Minibinder design review: a phBC6A51-type homeodomain target

The target is Homeodomain phBC6A51-type domain-containing protein from Eubacteriales, possibly one domain of it.

Target sequence: MEIEKIAGLTVKQSAFLMEYARTDNLSQACRVAGINRTTGYNYLKNDDFQYALEQMKTKIVNAAWTQLSSHLEVAVGKVIDILNDPKTSTNAKLRATELIFNYAARYADNRDILTRMERLEDSLNAK

Starting binder: MSPASRESQAELREFTESLIRHLDDLLAVARALLREARRNGGGDDDPDVQAARSLIAQIAAFRRENVRFYRRNFL

Structures and binding effects here are all computed predictions, with no experimental measurement behind them.

The first variant is Phe15→Leu + Leu26→Val, both in the binder's first helix. Phe15 lies against target Trp65, Ser69, Tyr107 and Arg111, and Leu26 against target Val76, Ile100 and Phe101. The calculation strongly disfavors the pair and yields no reliable complex. Both replacements are smaller and may leave hydrophobic patches underfilled.

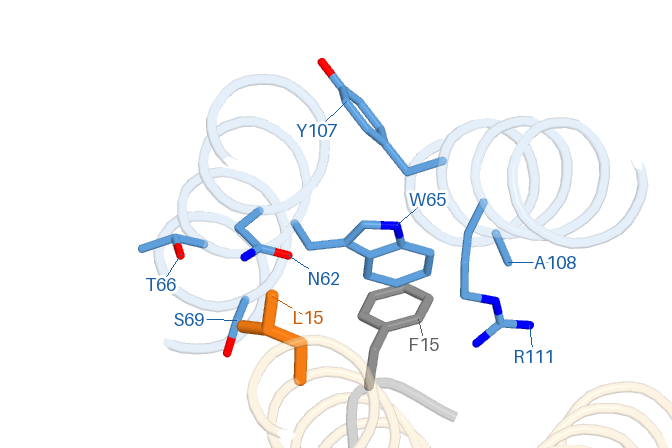
Phe15→Leu near target Trp65, Tyr107 and Arg111, with the old side chain gray, the new one orange and target residues blue. In every panel, a dashed line is a polar contact in that particular model; the discussion ignores those that don't recur across predictions.

Ala32→Gln + Leu33→Phe + Ile59→Glu + Phe62→Tyr spans both helices. Ala32 and Leu33 meet target Leu83, while Ile59 and Phe62 meet target Phe101. Predicted affinity decreases sharply, leaving the binder's placement uncertain. A carboxylate against an aromatic face is one plausible cost, though no mutation is isolated.

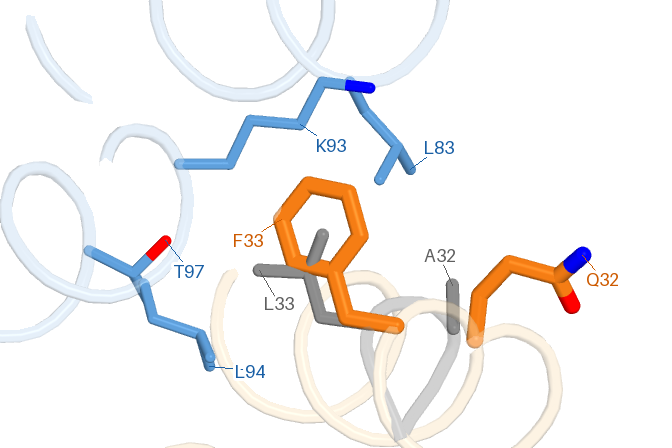
Leu33→Phe and Ala32→Gln, overlaid on the earlier pose, near target Leu83, Lys93 and Leu94.

Phe15→Tyr + Ala32→Arg alters the residues beside target Trp65 and Leu83, respectively. Computed binding is essentially unchanged, and the starting binder remains the working design. Tyr15 still contacts target Trp65 and Tyr107 and adds a hydrogen bond to Thr66. Arg32 keeps target Leu83 and hydrogen-bonds to Asn84. Retaining the ring probably preserves the packing, while the added polar contacts bring no evident net gain.

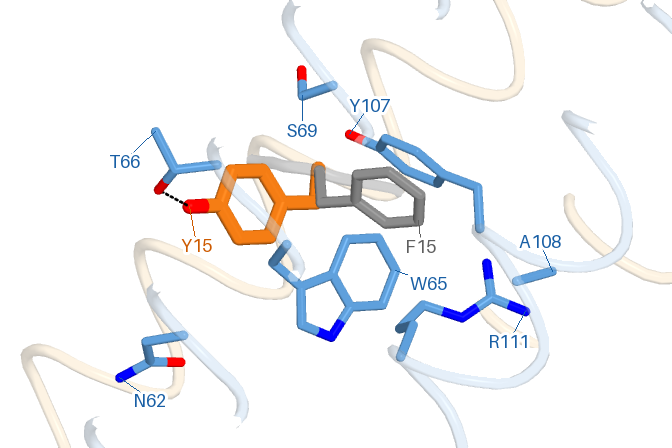
Phe15→Tyr among target Trp65, Thr66 and Tyr107.

In Phe15→Arg + Ala32→Leu + Asp48→Lys + Phe69→Gly, the first two sites recur. On the second helix, Asp48 touches target Thr90, Asn91 and Leu94, and Phe69 covers target Arg111, Asp112 and Thr115. Computed binding goes down steeply, with no dependable docking. Losing both rings could remove much packing, and glycine may also loosen the helix.

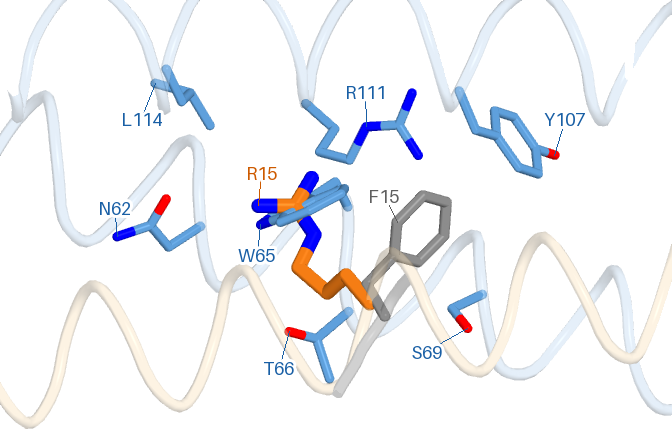
Phe15→Arg, overlaid on the earlier pose, near target Trp65, Tyr107 and Arg111.

Val29→Leu + Arg72→Tyr replaces a valine resting on target Val79 and Thr97 and an arginine grazing target Arg119. The variant is disfavored by the calculation. Leu29 contacts target Leu83 instead, binder Leu26 loses target Val76, and Tyr72 stays peripheral. The longer leucine may disturb its neighbors' fit.

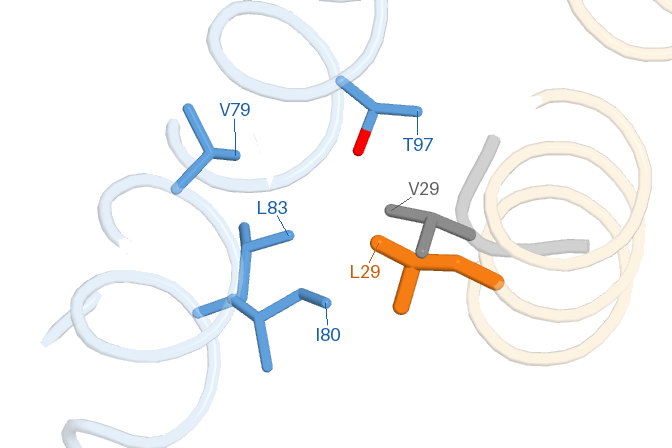
Val29→Leu beside target Val79, Leu83 and Thr97.

Next is Leu12→Tyr + Asp48→Gln. Leu12 sits among target Trp65, Arg111, Leu114 and Thr115, and Asp48 by target Thr90, Asn91 and Leu94. Predicted affinity decreases greatly. Tyr12 keeps those neighbors and adds a hydrogen bond to target Glu118, while Gln48 loses target Asn91. Crowding by the ring is conceivable, but the contacts do not explain so large a drop.

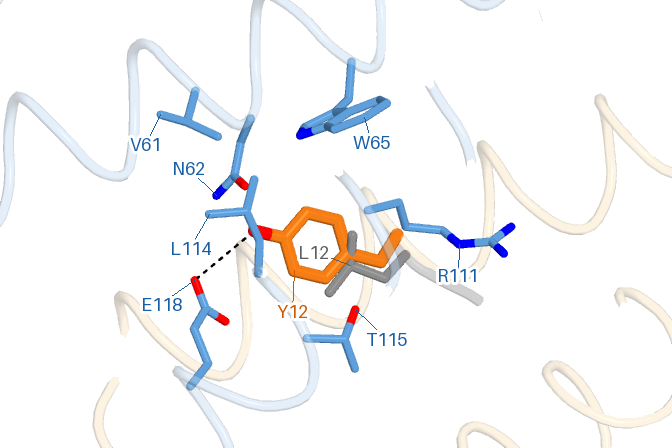
Leu12→Tyr among target Trp65, Arg111, Leu114 and Glu118.

Ser5→Arg + Phe15→Gln + Asp25→Phe + Glu36→Asn runs along the first helix. Ser5 hydrogen-bonds to target Glu118, Phe15 meets target Trp65, and Asp25 touches target Val76. Glu36 forms a salt bridge with target Lys93 and a hydrogen bond with Thr90. Computed binding goes down. The binder docks differently, with Gln15 at target Arg116 and Phe25 at target Tyr103, perhaps because the ring and salt bridge helped fix its position.

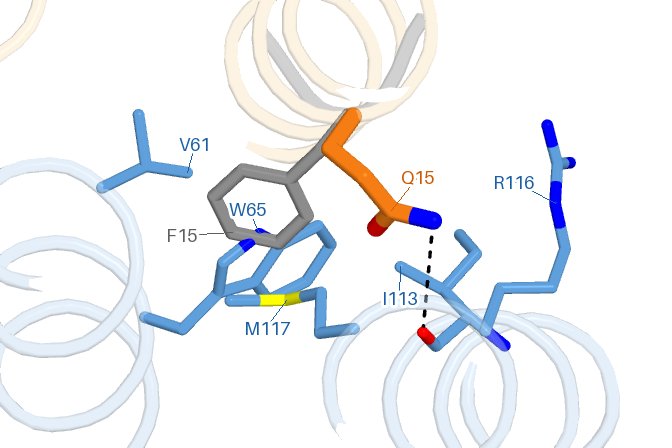
Phe15→Gln near target Ile113, Arg116 and Met117, with the old binder overlaid on the new pose.

His22→Tyr + Leu26→Ile + Leu55→Asn + Phe69→Asp involves both helices. His22 contacts target Leu72, Glu73 and Val76, while Leu26, Leu55 and Phe69 cover target Ile100, Thr97 and Arg111, respectively. The calculation heavily disfavors this set and cannot place it convincingly. Small polar residues at 55 and 69 probably give up useful nonpolar surface.

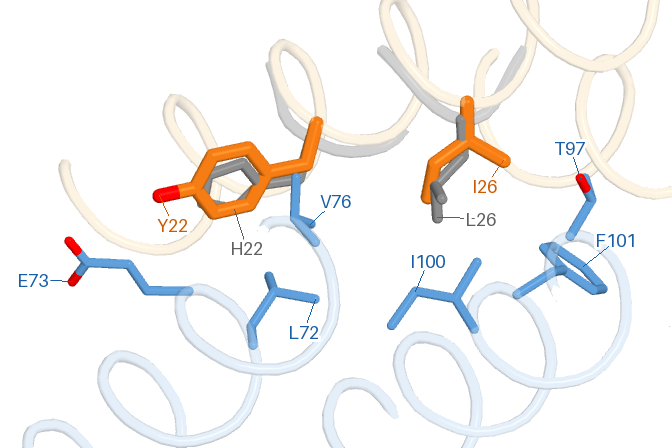
His22→Tyr and Leu26→Ile near target Leu72, Val76 and Ile100.

With Phe15→Tyr + Ser18→Asn + Val29→Phe + Asn40→Glu, the ring beside target Trp65 changes again. Ser18 skims target Ser69, Val29 meets target Val79, and Asn40 hydrogen-bonds to target Thr90. Predicted affinity decreases markedly, and no trustworthy pose emerges. Since Tyr15 is tolerated in an earlier variant, suspicion falls on the others, particularly the added bulk at 29.

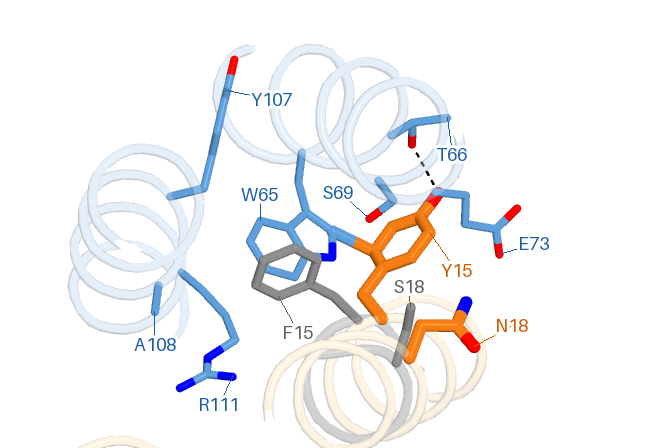
Phe15→Tyr and Ser18→Asn near target Trp65, Ser69 and Tyr107.

Gln9→Gly + Leu23→Tyr + Gln58→Ala + Ile59→Val changes a residue brushing target Glu118 and a cluster around target Phe101. Computed binding goes far down, and the arrangement is unresolved. Enlarging one side of the cluster while trimming the other may spoil its fit around the ring.

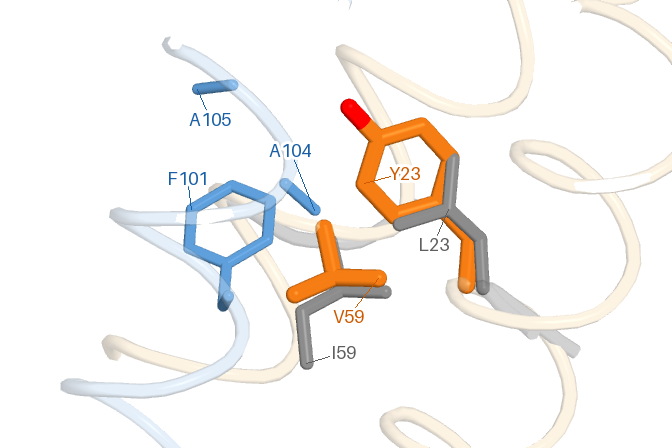
Leu23→Tyr and Ile59→Val, overlaid on the earlier pose, around target Phe101.

Ala32→Gly + Glu36→Lys affects the contact with target Leu83 and the salt bridge to target Lys93. The calculation disfavors it. The binder relocates, putting Lys36 against target Tyr51 and Leu124. Repulsion from target Lys93 could contribute, as could a more flexible helix.

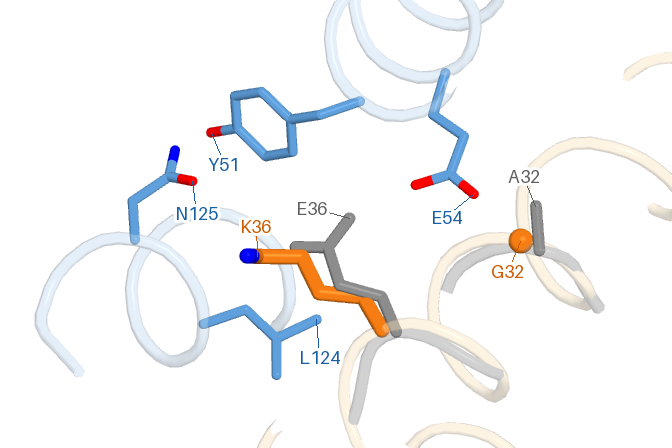
Glu36→Lys and Ala32→Gly near target Tyr51, Glu54 and Leu124, with the old binder overlaid on the new pose.

Near the binder's N-terminus, Ser5→Gly + Ser8→Asn replaces serines that hydrogen-bond to target Glu118, with Ser8 also bonding to target Asn62. Predicted affinity holds about steady, and the working design stays. Asn8 retains the bond to target Glu118, while Gly5 hardly reaches it, suggesting that the lost bonds matter little.

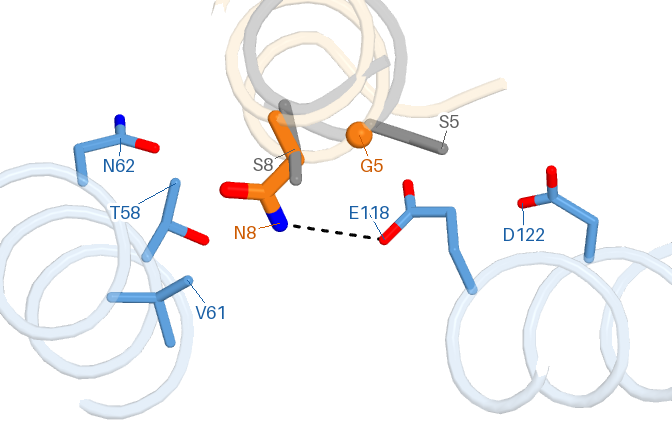
Ser8→Asn and Ser5→Gly near target Asn62 and Glu118.

Thr16→Ser + Ala52→Glu changes a threonine that leans on and hydrogen-bonds to target Arg111, and an alanine just within reach of target Leu94. The pair is strongly disfavored by the calculation, which finds no credible complex. Serine lacks threonine's methyl group, and glutamate may be too large or polar beside the leucine.

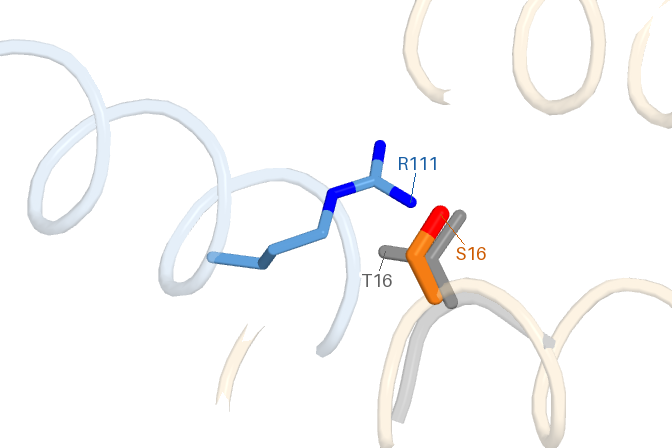
Thr16→Ser, overlaid on the earlier pose, beside target Arg111.

Ser8→Gln + His22→Asn revisits the serine bonded to target Asn62 and Glu118 and the histidine against target Leu72, Glu73 and Val76. Computed binding goes up, and this becomes the working design. Gln8 makes only glancing contacts, Asn22 keeps target Leu72 and Val76 but leaves Glu73, and binder Ala4 now meets target Gln55. These shifts offer no clear explanation for the gain.

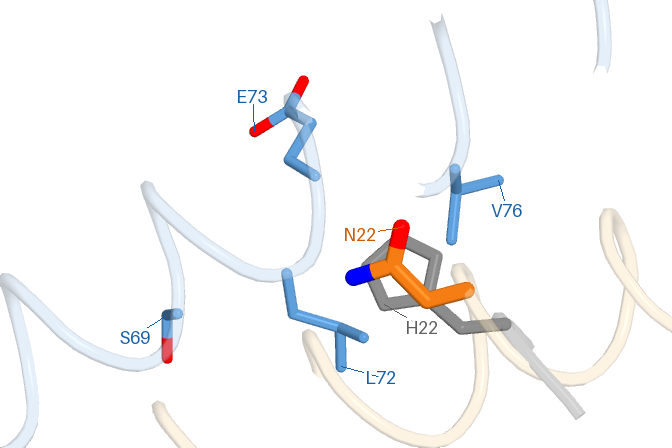
His22→Asn beside target Leu72, Glu73 and Val76.

On that background, Pro3→Thr + Ala52→Leu changes residues that lightly touch the target, Pro3 at Tyr51 and Gln55, and Ala52 at Leu94. Predicted affinity decreases substantially, with no well-defined pose. Both variants that enlarge position 52 fare similarly, suggesting limited room there, although each carries another mutation.

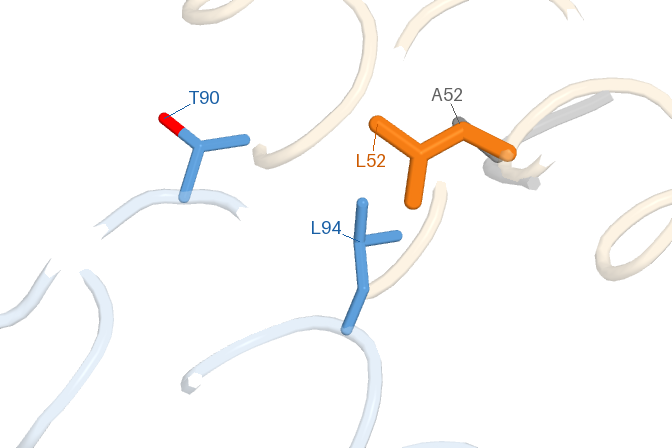
Ala52→Leu, overlaid on the earlier pose, near target Thr90 and Leu94.

Gln8→Arg + Glu11→Gly + Ala51→Gln + Asn73→Asp again spans both helices. Gln8 lies loosely near target Thr58 and Glu118, and Ala51 near target Leu94. Glu11 hydrogen-bonds to target Thr66, and Asn73 to target Arg119. The calculation favors this variant, and it replaces the working design. Arg8 forms salt bridges with target Glu54 and Glu118 and a hydrogen bond with Thr58. Gln51 rests on target Leu94 and hydrogen-bonds to Glu98, while Asp73 forms a salt bridge with target Arg119. Gly11 gives up its predecessor's hydrogen bond. Better charge pairing probably outweighs that loss, though individual contributions are unknown.

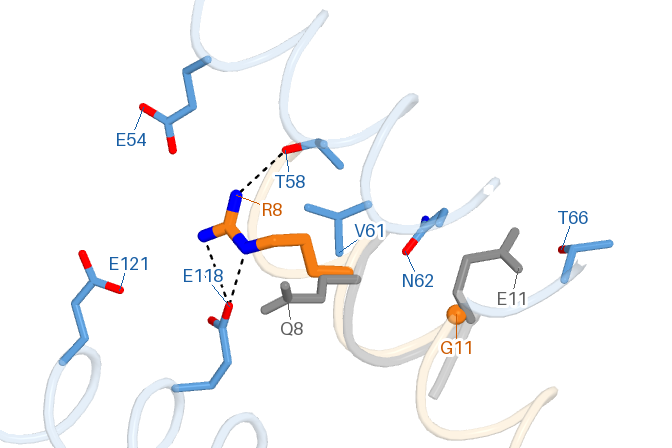
Gln8→Arg and Glu11→Gly near target Glu54, Thr58, Asn62 and Glu118.

This design is the best overall, with a confidently modelled interface and far higher predicted affinity than the start. It carries Ser8→Arg + Glu11→Gly + His22→Asn + Ala51→Gln + Asn73→Asp.

Final binder: MSPASRERQAGLREFTESLIRNLDDLLAVARALLREARRNGGGDDDPDVQQARSLIAQIAAFRRENVRFYRRDFL

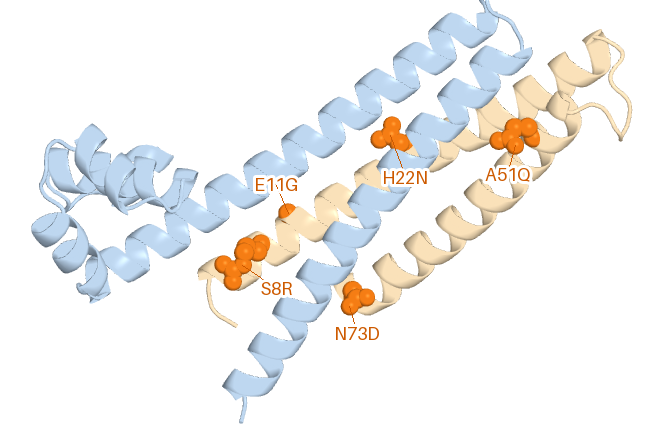
The final complex, with the target pale blue, the binder pale orange and side chains that differ from the start as orange spheres.

The predictions favor keeping the binder's hydrophobic face: Leu12 and an aromatic residue at 15 against target Trp65; Leu23, Leu26, Ile59 and Phe62 around target Phe101; compact Val29 and Leu33 by target Leu83; Leu55 on target Thr97; and Phe69 over target Arg111. They also favor retaining Thr16 and a small residue at 52, and accommodate Asn22.

Around that face, the calculations favor complementary polar groups: Arg8 between target Glu54 and Glu118, Glu36 at target Lys93, Gln51 at target Glu98 and Asp73 at target Arg119. They argue against added bulk at 12, 29 or 52, removing the rings at 15 or 69, and losing the negative charge at 36. Every variant combines mutations, so these preferences for individual positions remain inferences.